Student: The target site has a phenylalanine on a strand, next to a helical patch. What protein is this?

Tutor: A halobacterial output domain-containing protein from Haloplanus, possibly just one domain of it. Our binder is a nanobody.

Student: Here is the target sequence: MIGTDPPASWDDDRDAYVADFDAEGLPPSIAVAEALDVAREGSDRPLFDYVDPDALDALVTDSGPSMSVTFAVEEMRVTVHADGRVFVRPS

And the starting nanobody: AVQLQASGGGFVQPGGSLRLSCAASGFTSEPSSDNWFRQAPGKEREFVSEIYTASGDTYYADSVKGRFTISRDNSKNTVYLQMNSLRAEDTATYYCAKLVYLPPLGISVMYWGQGTQVTVSS

Co-folded model of the target and the binder:
């Protein structure tokens, strides 16, 4: 397993937790769930309560690298870039 | 497949004008807006202008108000950015983007076009 690094970390320049699902070999939805766990200091409600993970994965992987998807999870705003990055920002 | 094609960039002297175009294809009739962003070397991409497809309402960054005008030709599914009174600080790669809001899913999707270079130099 290549993805032994921390799943997400805070980036001061972007004011966000940042993860890279391509580098980790993860589906976008899994990378989002892991980034939210870090941002919320542990698991709360599952990602499925806020977004369909299969639909998210299909949309992000099928649309080419020039798109991003944004949605809310409680007080967080999640952006998933098709280029392989996830951002989780406090709203 | 969704595609956005931006064109119209170039070299221009300060005080000059350029008109950028962005043709879109493959989009549905979802609620959407057309956007221009720009990115100067070493800086983050910043918002320039937005026009809502249904209402025609327009919005501009403070730095370009009064100089830039966004407009849309619905019959060609094309958005334009008329840039007047150009300044050196307007030098950037300009990107068109379409923001689509999907209310049943509670998500927003931004589709980006390829950039077009605008260089304002004496």
């Amino acid at each position: 397993m290549i993805g032994t690094d921390p799943p997400a970390s805070w980036d001061d320049d972007r004011d966000a937790y940042v993860a890279d699902f391509d580098a980790e070999g993860l589906p976008p939805s899994i990378a989002v769930a892991e980034a939210l766990d870090v941002a919320r200091e542990g698991s709360d409600r599952p990602l499925f309560d806020y977004v369909d993970p299969d639909a998210l994965d299909a949309l992000v992987t099928d649309s080419g690298p020039s798109m991003s998807v944004t949605f809310a999870v409680e007080e967080m705003r999640v952006t998933v870039h098709a280029d392989g990055r996830v951002f989780v920002r406090p709203s | 497949a969704v595609q956005l094609q931006a064109s119209g960039g170039g070299f221009v002297q300060p005080g000059g004008s350029l008109r950028l175009s962005c043709a879109a294809s493959g989009f549905t009739s979802e609620p959407s807006s057309d956007n221009w962003f720009r990115q100067a070397p070493g800086k983050e991409r910043e918002f320039v202008s937005e026009i809502y497809t249904a209402s025609g309402d327009t919005y501009y960054a403070d730095s370009v108000k009064g100089r830039f005008t966004i407009s849309r030709d619905n019959s060609k599914n094309t958005v334009y950015l008329q840039m007047n009174s150009l300044r050196a600080e307007d030098t950037a790669t300009y990107y068109c983007a379409k923001l689509v809001y999907l209310p049943p899913l509670g998500i927003s999707v931004m589709y980006w076009g390829q950039g077009t270079q605008v260089t304002v130099s004496s």

How do they meet?

Tutor: Every structure and every mutation's effect here is computed rather than measured. Numbering runs sequentially along each chain, with no antibody scheme. The binder's CDR3 loop lies along a target strand: S108, M110 and framework residue W112 form backbone hydrogen bonds with target T70, S68 and S66, respectively. Binder I107 rests against target V69 and that phenylalanine, F71, while V109 meets target V69 and Y111 meets target M67. Each candidate is made from the best design so far, the reference.

Student: What would you expect I107V to do to binding, if anything?

Tutor: Strengthen it greatly, by the prediction, so this becomes the reference. Valine sits against target V69 and F71 just as isoleucine does. Being one carbon smaller, it may fit that hydrophobic spot more easily, though the unchanged contacts don't explain the gain.

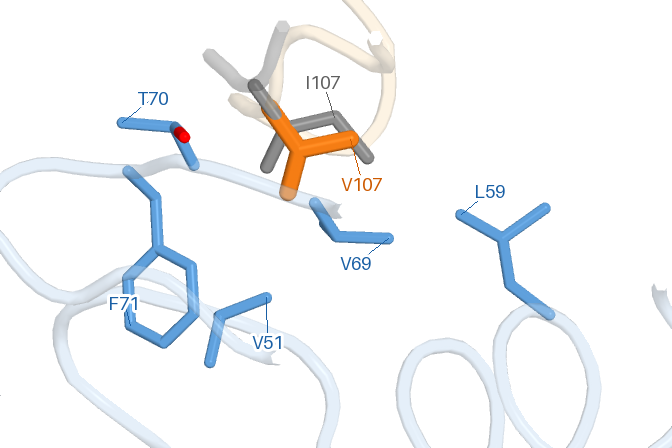
I107V, with the old side chain gray, the new one orange, and target residues including V69 and F71 blue. The close-ups each come from a single predicted structure, whose polar contacts are dashed; some don't hold up in repeat predictions, and the text doesn't count them.

Student: Give me a call on L105I+S108E+Y111D: keep, cut, or indifferent?

Tutor: Cut; predicted binding worsens sharply. I105 settles against target A55, which leucine only grazes, E108 retains the backbone bond, and D111 still meets target M67. Contacts even grow elsewhere, so they don't account for the loss.

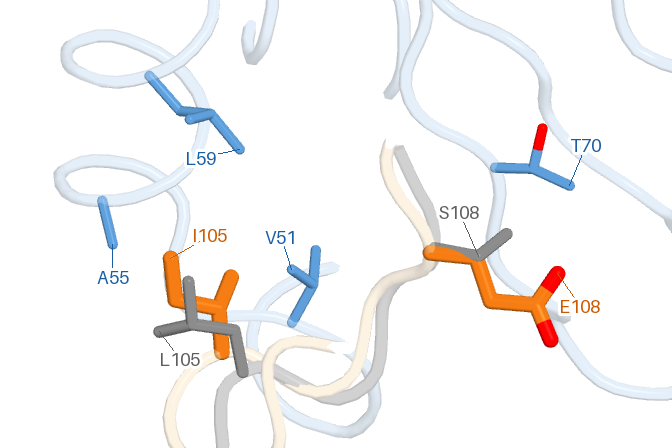
S108E and L105I, with target V51, A55, L59 and T70.

Student: Would S108E alone bind better or worse than the reference?

Tutor: Neither; it is modelled as about the same, and serine stays. Both residues bond to target T70 through the backbone, which presumably leaves some freedom in the side chain.

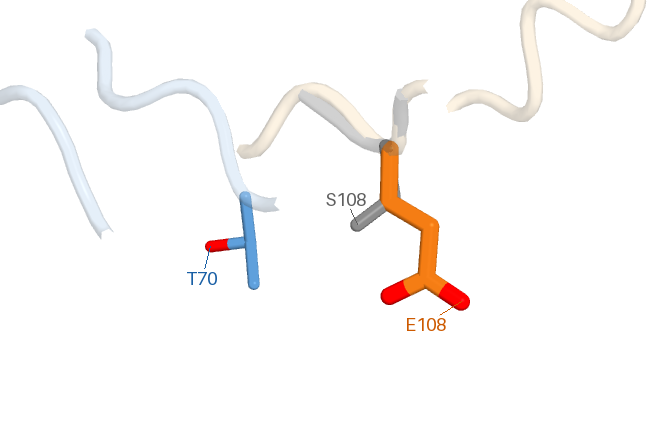
S108E beside target T70.

Student: How does Y52G+S108E+Y111D stack up against the reference?

Tutor: Behind it on predicted binding. Binder position 52, in CDR2, has no lasting target contact either way, and E108 keeps its bond. D111 only brushes target S66 and M67, losing the tyrosine's packing, which may contribute.

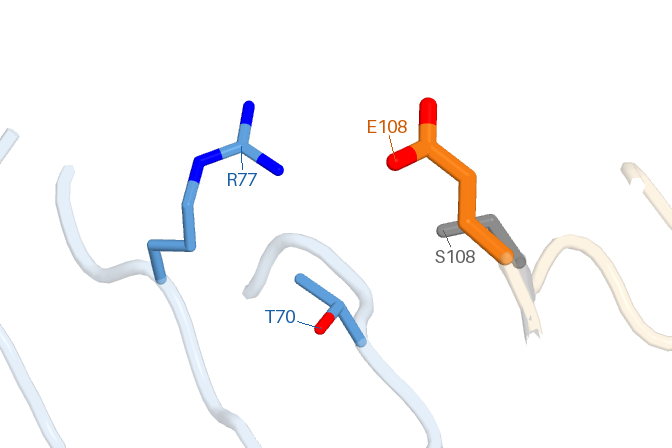
S108E with target T70 and R77.

Student: Claim: the Y111D candidate and the reference bind about equally. True or false?

Tutor: False; the candidate is predicted to bind worse. Again aspartate merely skims target S66 and M67. In this pose, a short, charged side chain seems a poor substitute for a ring lying against methionine. That could also explain the previous loss.

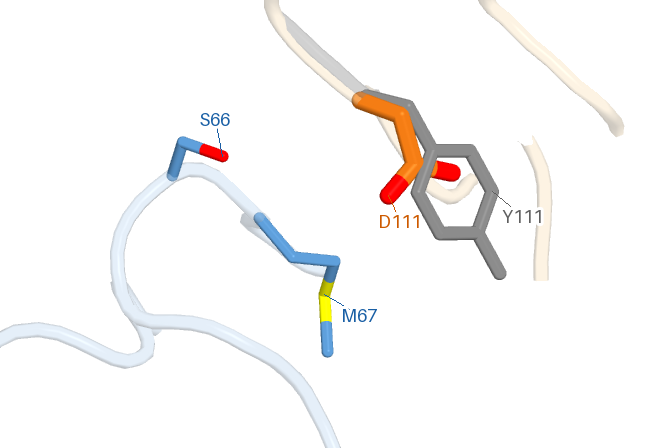
Y111D with target S66 and M67.

Student: Does V109Y make this a better or a worse binder?

Tutor: A much worse one, as computed. In the reference, V109 lightly touches target L59, M67, S68 and V69. With tyrosine, the binder cannot be placed reliably, perhaps because the ring is too large for that space.

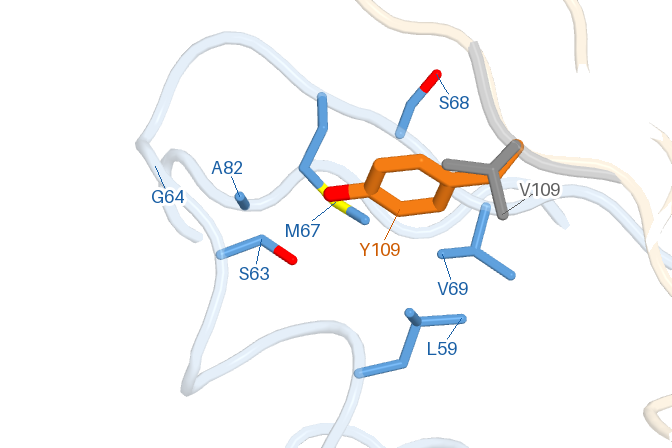
V109Y overlaid on the earlier pose, with target L59, M67, S68 and V69.

Student: What should I expect from L102W+S108T+Y111M?

Tutor: Probably no change in modelled binding, so the reference stands. The binder adopts a different pose. W102 presses on target L59, which leucine only grazes, and M111 meets target L59 and M67, but T108 loses the backbone bond to target T70. Extra hydrophobic packing may offset poorer strand pairing.

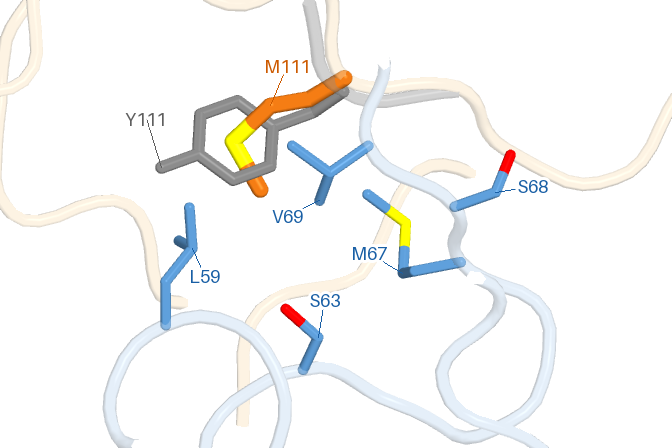
Y111M with target L59 and M67, the old binder overlaid on the new pose.

Student: Keep, cut, or indifferent on G106L+V107L+S108L?

Tutor: Cut; expected binding falls steeply. The reference uses this stretch to cover target V69 and F71 and bond to T70, while the candidate has no dependable pose. Three leucines might crowd the strand, but none can be singled out.

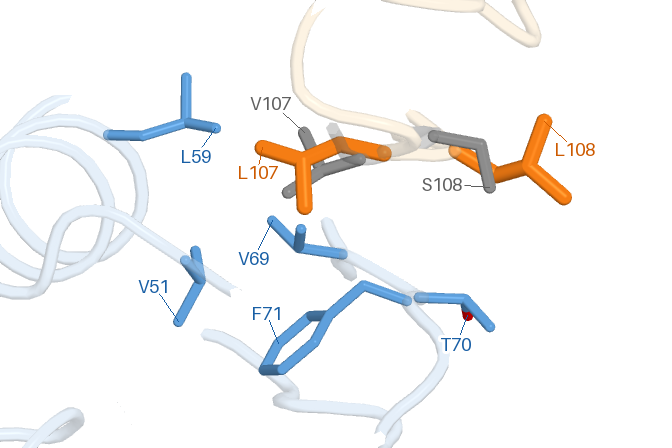
V107L and S108L, with target V69, T70 and F71.

Student: Would G106Q+V107Y+Y111F bind better or worse?

Tutor: Far worse than the reference, in the prediction. Yet Y107 keeps target V69 and F71, reaches V51, A55, L56 and L59, and bonds to the backbone of D52. Q106 makes only glancing contact, and F111 stays on target M67. The contacts don't explain this: touching more need not mean fitting better.

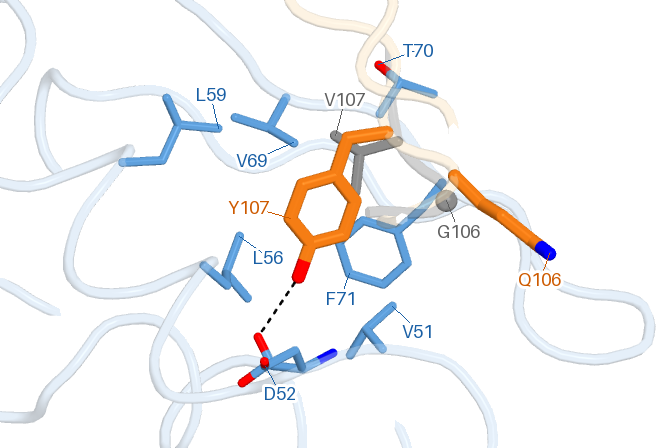
V107Y and G106Q, with target D52, L56, V69 and F71.

Student: Where does L102F+S108P+M110V stand against the reference?

Tutor: Far behind on computed binding, with no trustworthy placement. Binder positions 108 and 110 normally pair with target T70 and S68. Proline has no backbone NH to donate, making it a plausible culprit, though it isn't tested alone.

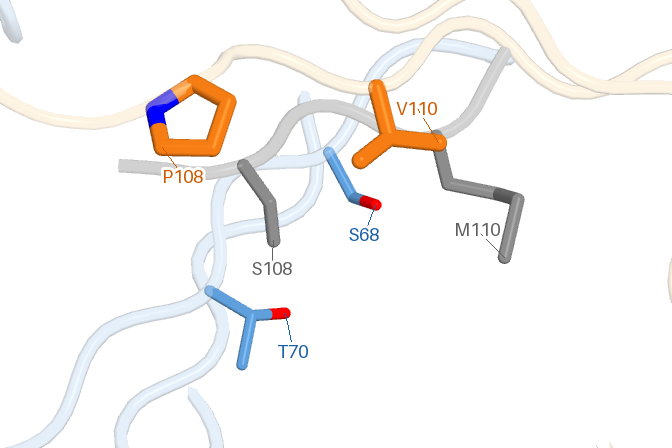
M110V and S108P, with target S68 and T70.

Student: True or false: L105I+V109N+Y111F binds about as well as the reference?

Tutor: False; it is predicted to bind far worse, and its pose is uncertain. Asparagine would put a polar group where V109 borders target L59, M67 and V69. That could be costly, but the other mutations may share the blame.

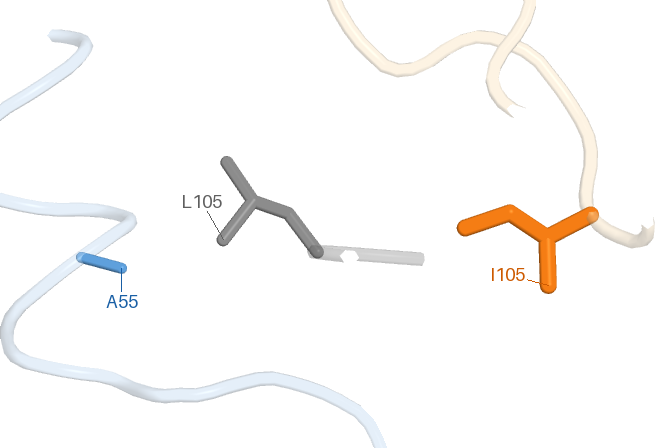
L105I overlaid on the earlier pose, with target A55.

Student: Does E30D+V100I+M110R give a better or a worse binder?

Tutor: A worse one, as modelled. Binder positions 30, in CDR1, and 100, in CDR3, have no steady hold on the target before or after, and R110 keeps the backbone bond to target S68. The contacts leave the cause open.

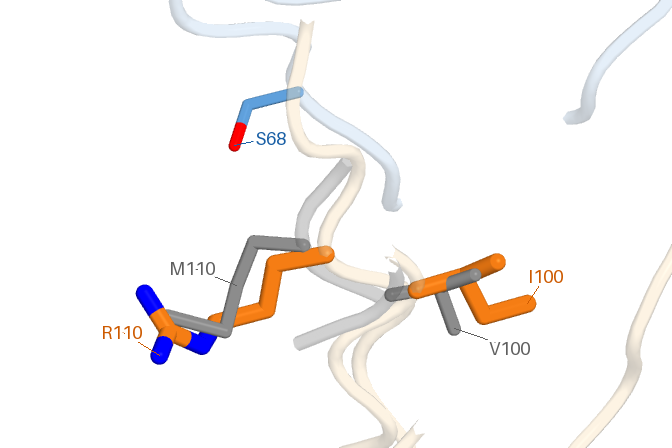
M110R and V100I, with target S68.

Student: What would P104N+G106D+S108E do to binding strength?

Tutor: Probably strengthen it, the prediction says, and all three enter the reference. N104 lacks stable contact, like the proline, D106 still grazes target F71, and E108 keeps its bond. The gains lie elsewhere: binder L102, L105 and W112 now lean on target L59, A55 and M67, respectively. Since S108E alone is neutral, replacing proline and glycine may be reshaping the loop.

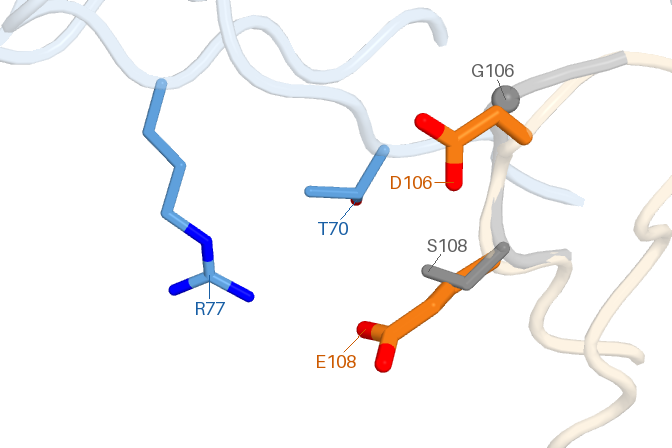
S108E and G106D, with target T70 and R77.

Student: Your call on Y52G+L105I+Y111D: keep, cut, or indifferent?

Tutor: Cut; predicted binding drops a long way, and no convincing pose emerges. In the reference, L105 rests on target A55 and Y111 on target M67, so two packing residues change together. Binder Y52 has no steady contact to lose.

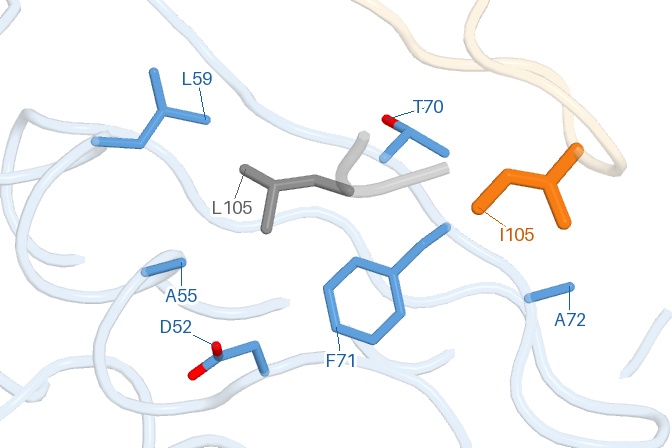
L105I overlaid on the earlier pose, with target A55, L59 and F71.

Student: Would Y111D alone bind better or worse than this reference?

Tutor: Far worse, as computed, with the binder's position unresolved. This design, too, seems to depend on tyrosine lying against target M67.

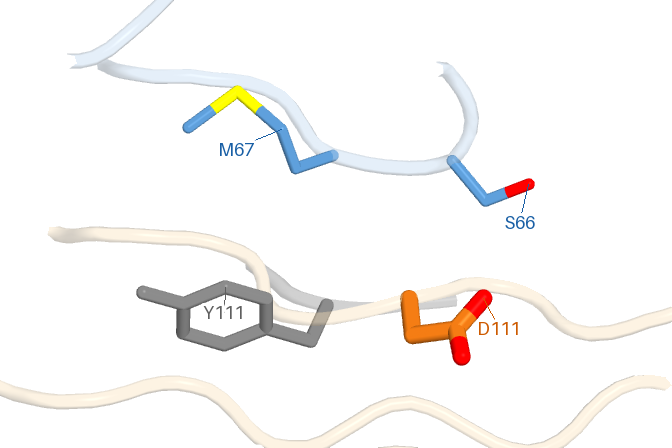
Y111D overlaid on the earlier pose, with target S66 and M67.

Student: How does Y52G+Y101P+Y111D stack up?

Tutor: Far behind the reference in expected binding. Binder positions 52 and 101 make no lasting contact before or after, and D111 scarcely reaches target S66 and M67. Apparently nothing replaces the ring's packing.

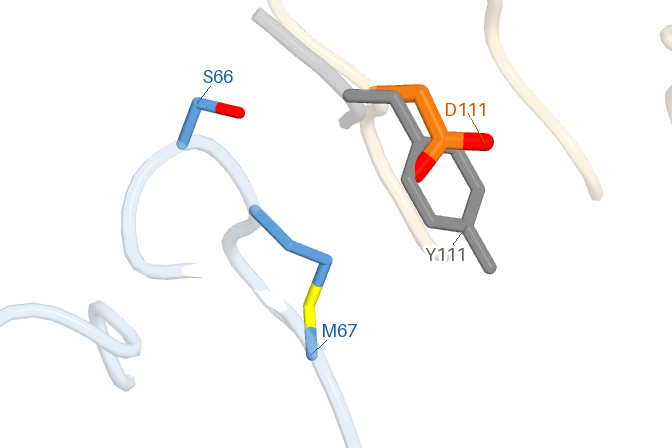
Y111D near target S66 and M67.

Student: Claim: Y101P+L105I+Y111D and the reference bind about equally. True or false?

Tutor: False; the candidate is predicted to bind better and becomes the reference. The pose shifts. Position 105 trades target A55 for V51, and D111 now nestles against target S66 and M67, hydrogen bonding to S66. Framework V2 gains a backbone bond to target D62, L4 meets target M67, and L102 adds target A55.

P101 has no steady contact, but together with I105 it may seat the loop so that aspartate finds a partner. Neither rescues Y111D in candidates lacking the other, although those carry further mutations, so the credit belongs to the combination.

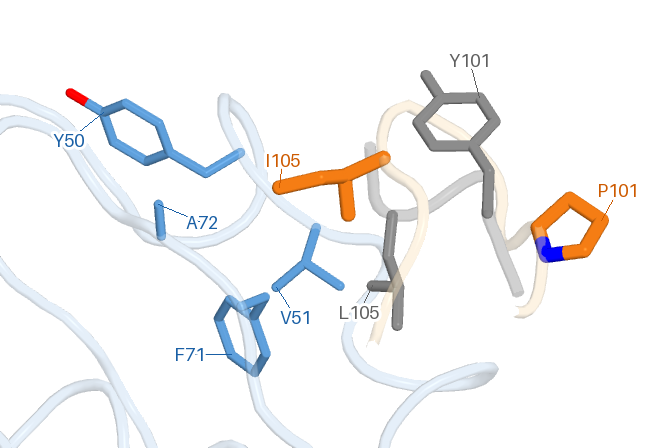
L105I and Y101P with target Y50, V51, F71 and A72, the old binder overlaid on the new pose.

Student: Which design comes out best overall?

Tutor: That one, carrying Y101P+P104N+L105I+G106D+I107V+S108E+Y111D. It is predicted to bind far better than the start, with moderate confidence in its interface. Its sequence is: AVQLQASGGGFVQPGGSLRLSCAASGFTSEPSSDNWFRQAPGKEREFVSEIYTASGDTYYADSVKGRFTISRDNSKNTVYLQMNSLRAEDTATYYCAKLVPLPNIDVEVMDWGQGTQVTVSS

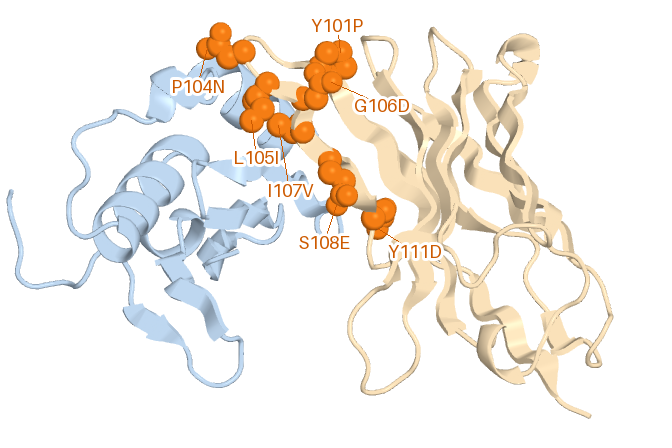
The final complex, with the target pale blue, the binder pale orange, and side chains that differ from the start as orange spheres.

Student: So what does this target want from a binder?

Tutor: The predictions favor a paired strand, with the backbones of binder 108, 110 and 112 bonding to target T70, S68 and S66. Serine or glutamate serves at 108, while methionine and tryptophan remain at the other two. Alongside, they favor compact hydrophobic side chains: valine at 107 against target V69 and F71, and valine at 109.

Toward the helical patch, the best design puts L102 on target A55 and L59, P103 on target D52 and I105 on target V51, while N104 bonds to the backbone of target F48. Position 111 appears to need close contact with target M67, through tyrosine or, in the shifted pose, an aspartate that also bonds to target S66.

The predictions argue against tyrosine at 109 and against Y111D on its own. Less certainly, because these come with other mutations, they discourage bulky residues at 107, proline at 108 and asparagine at 109.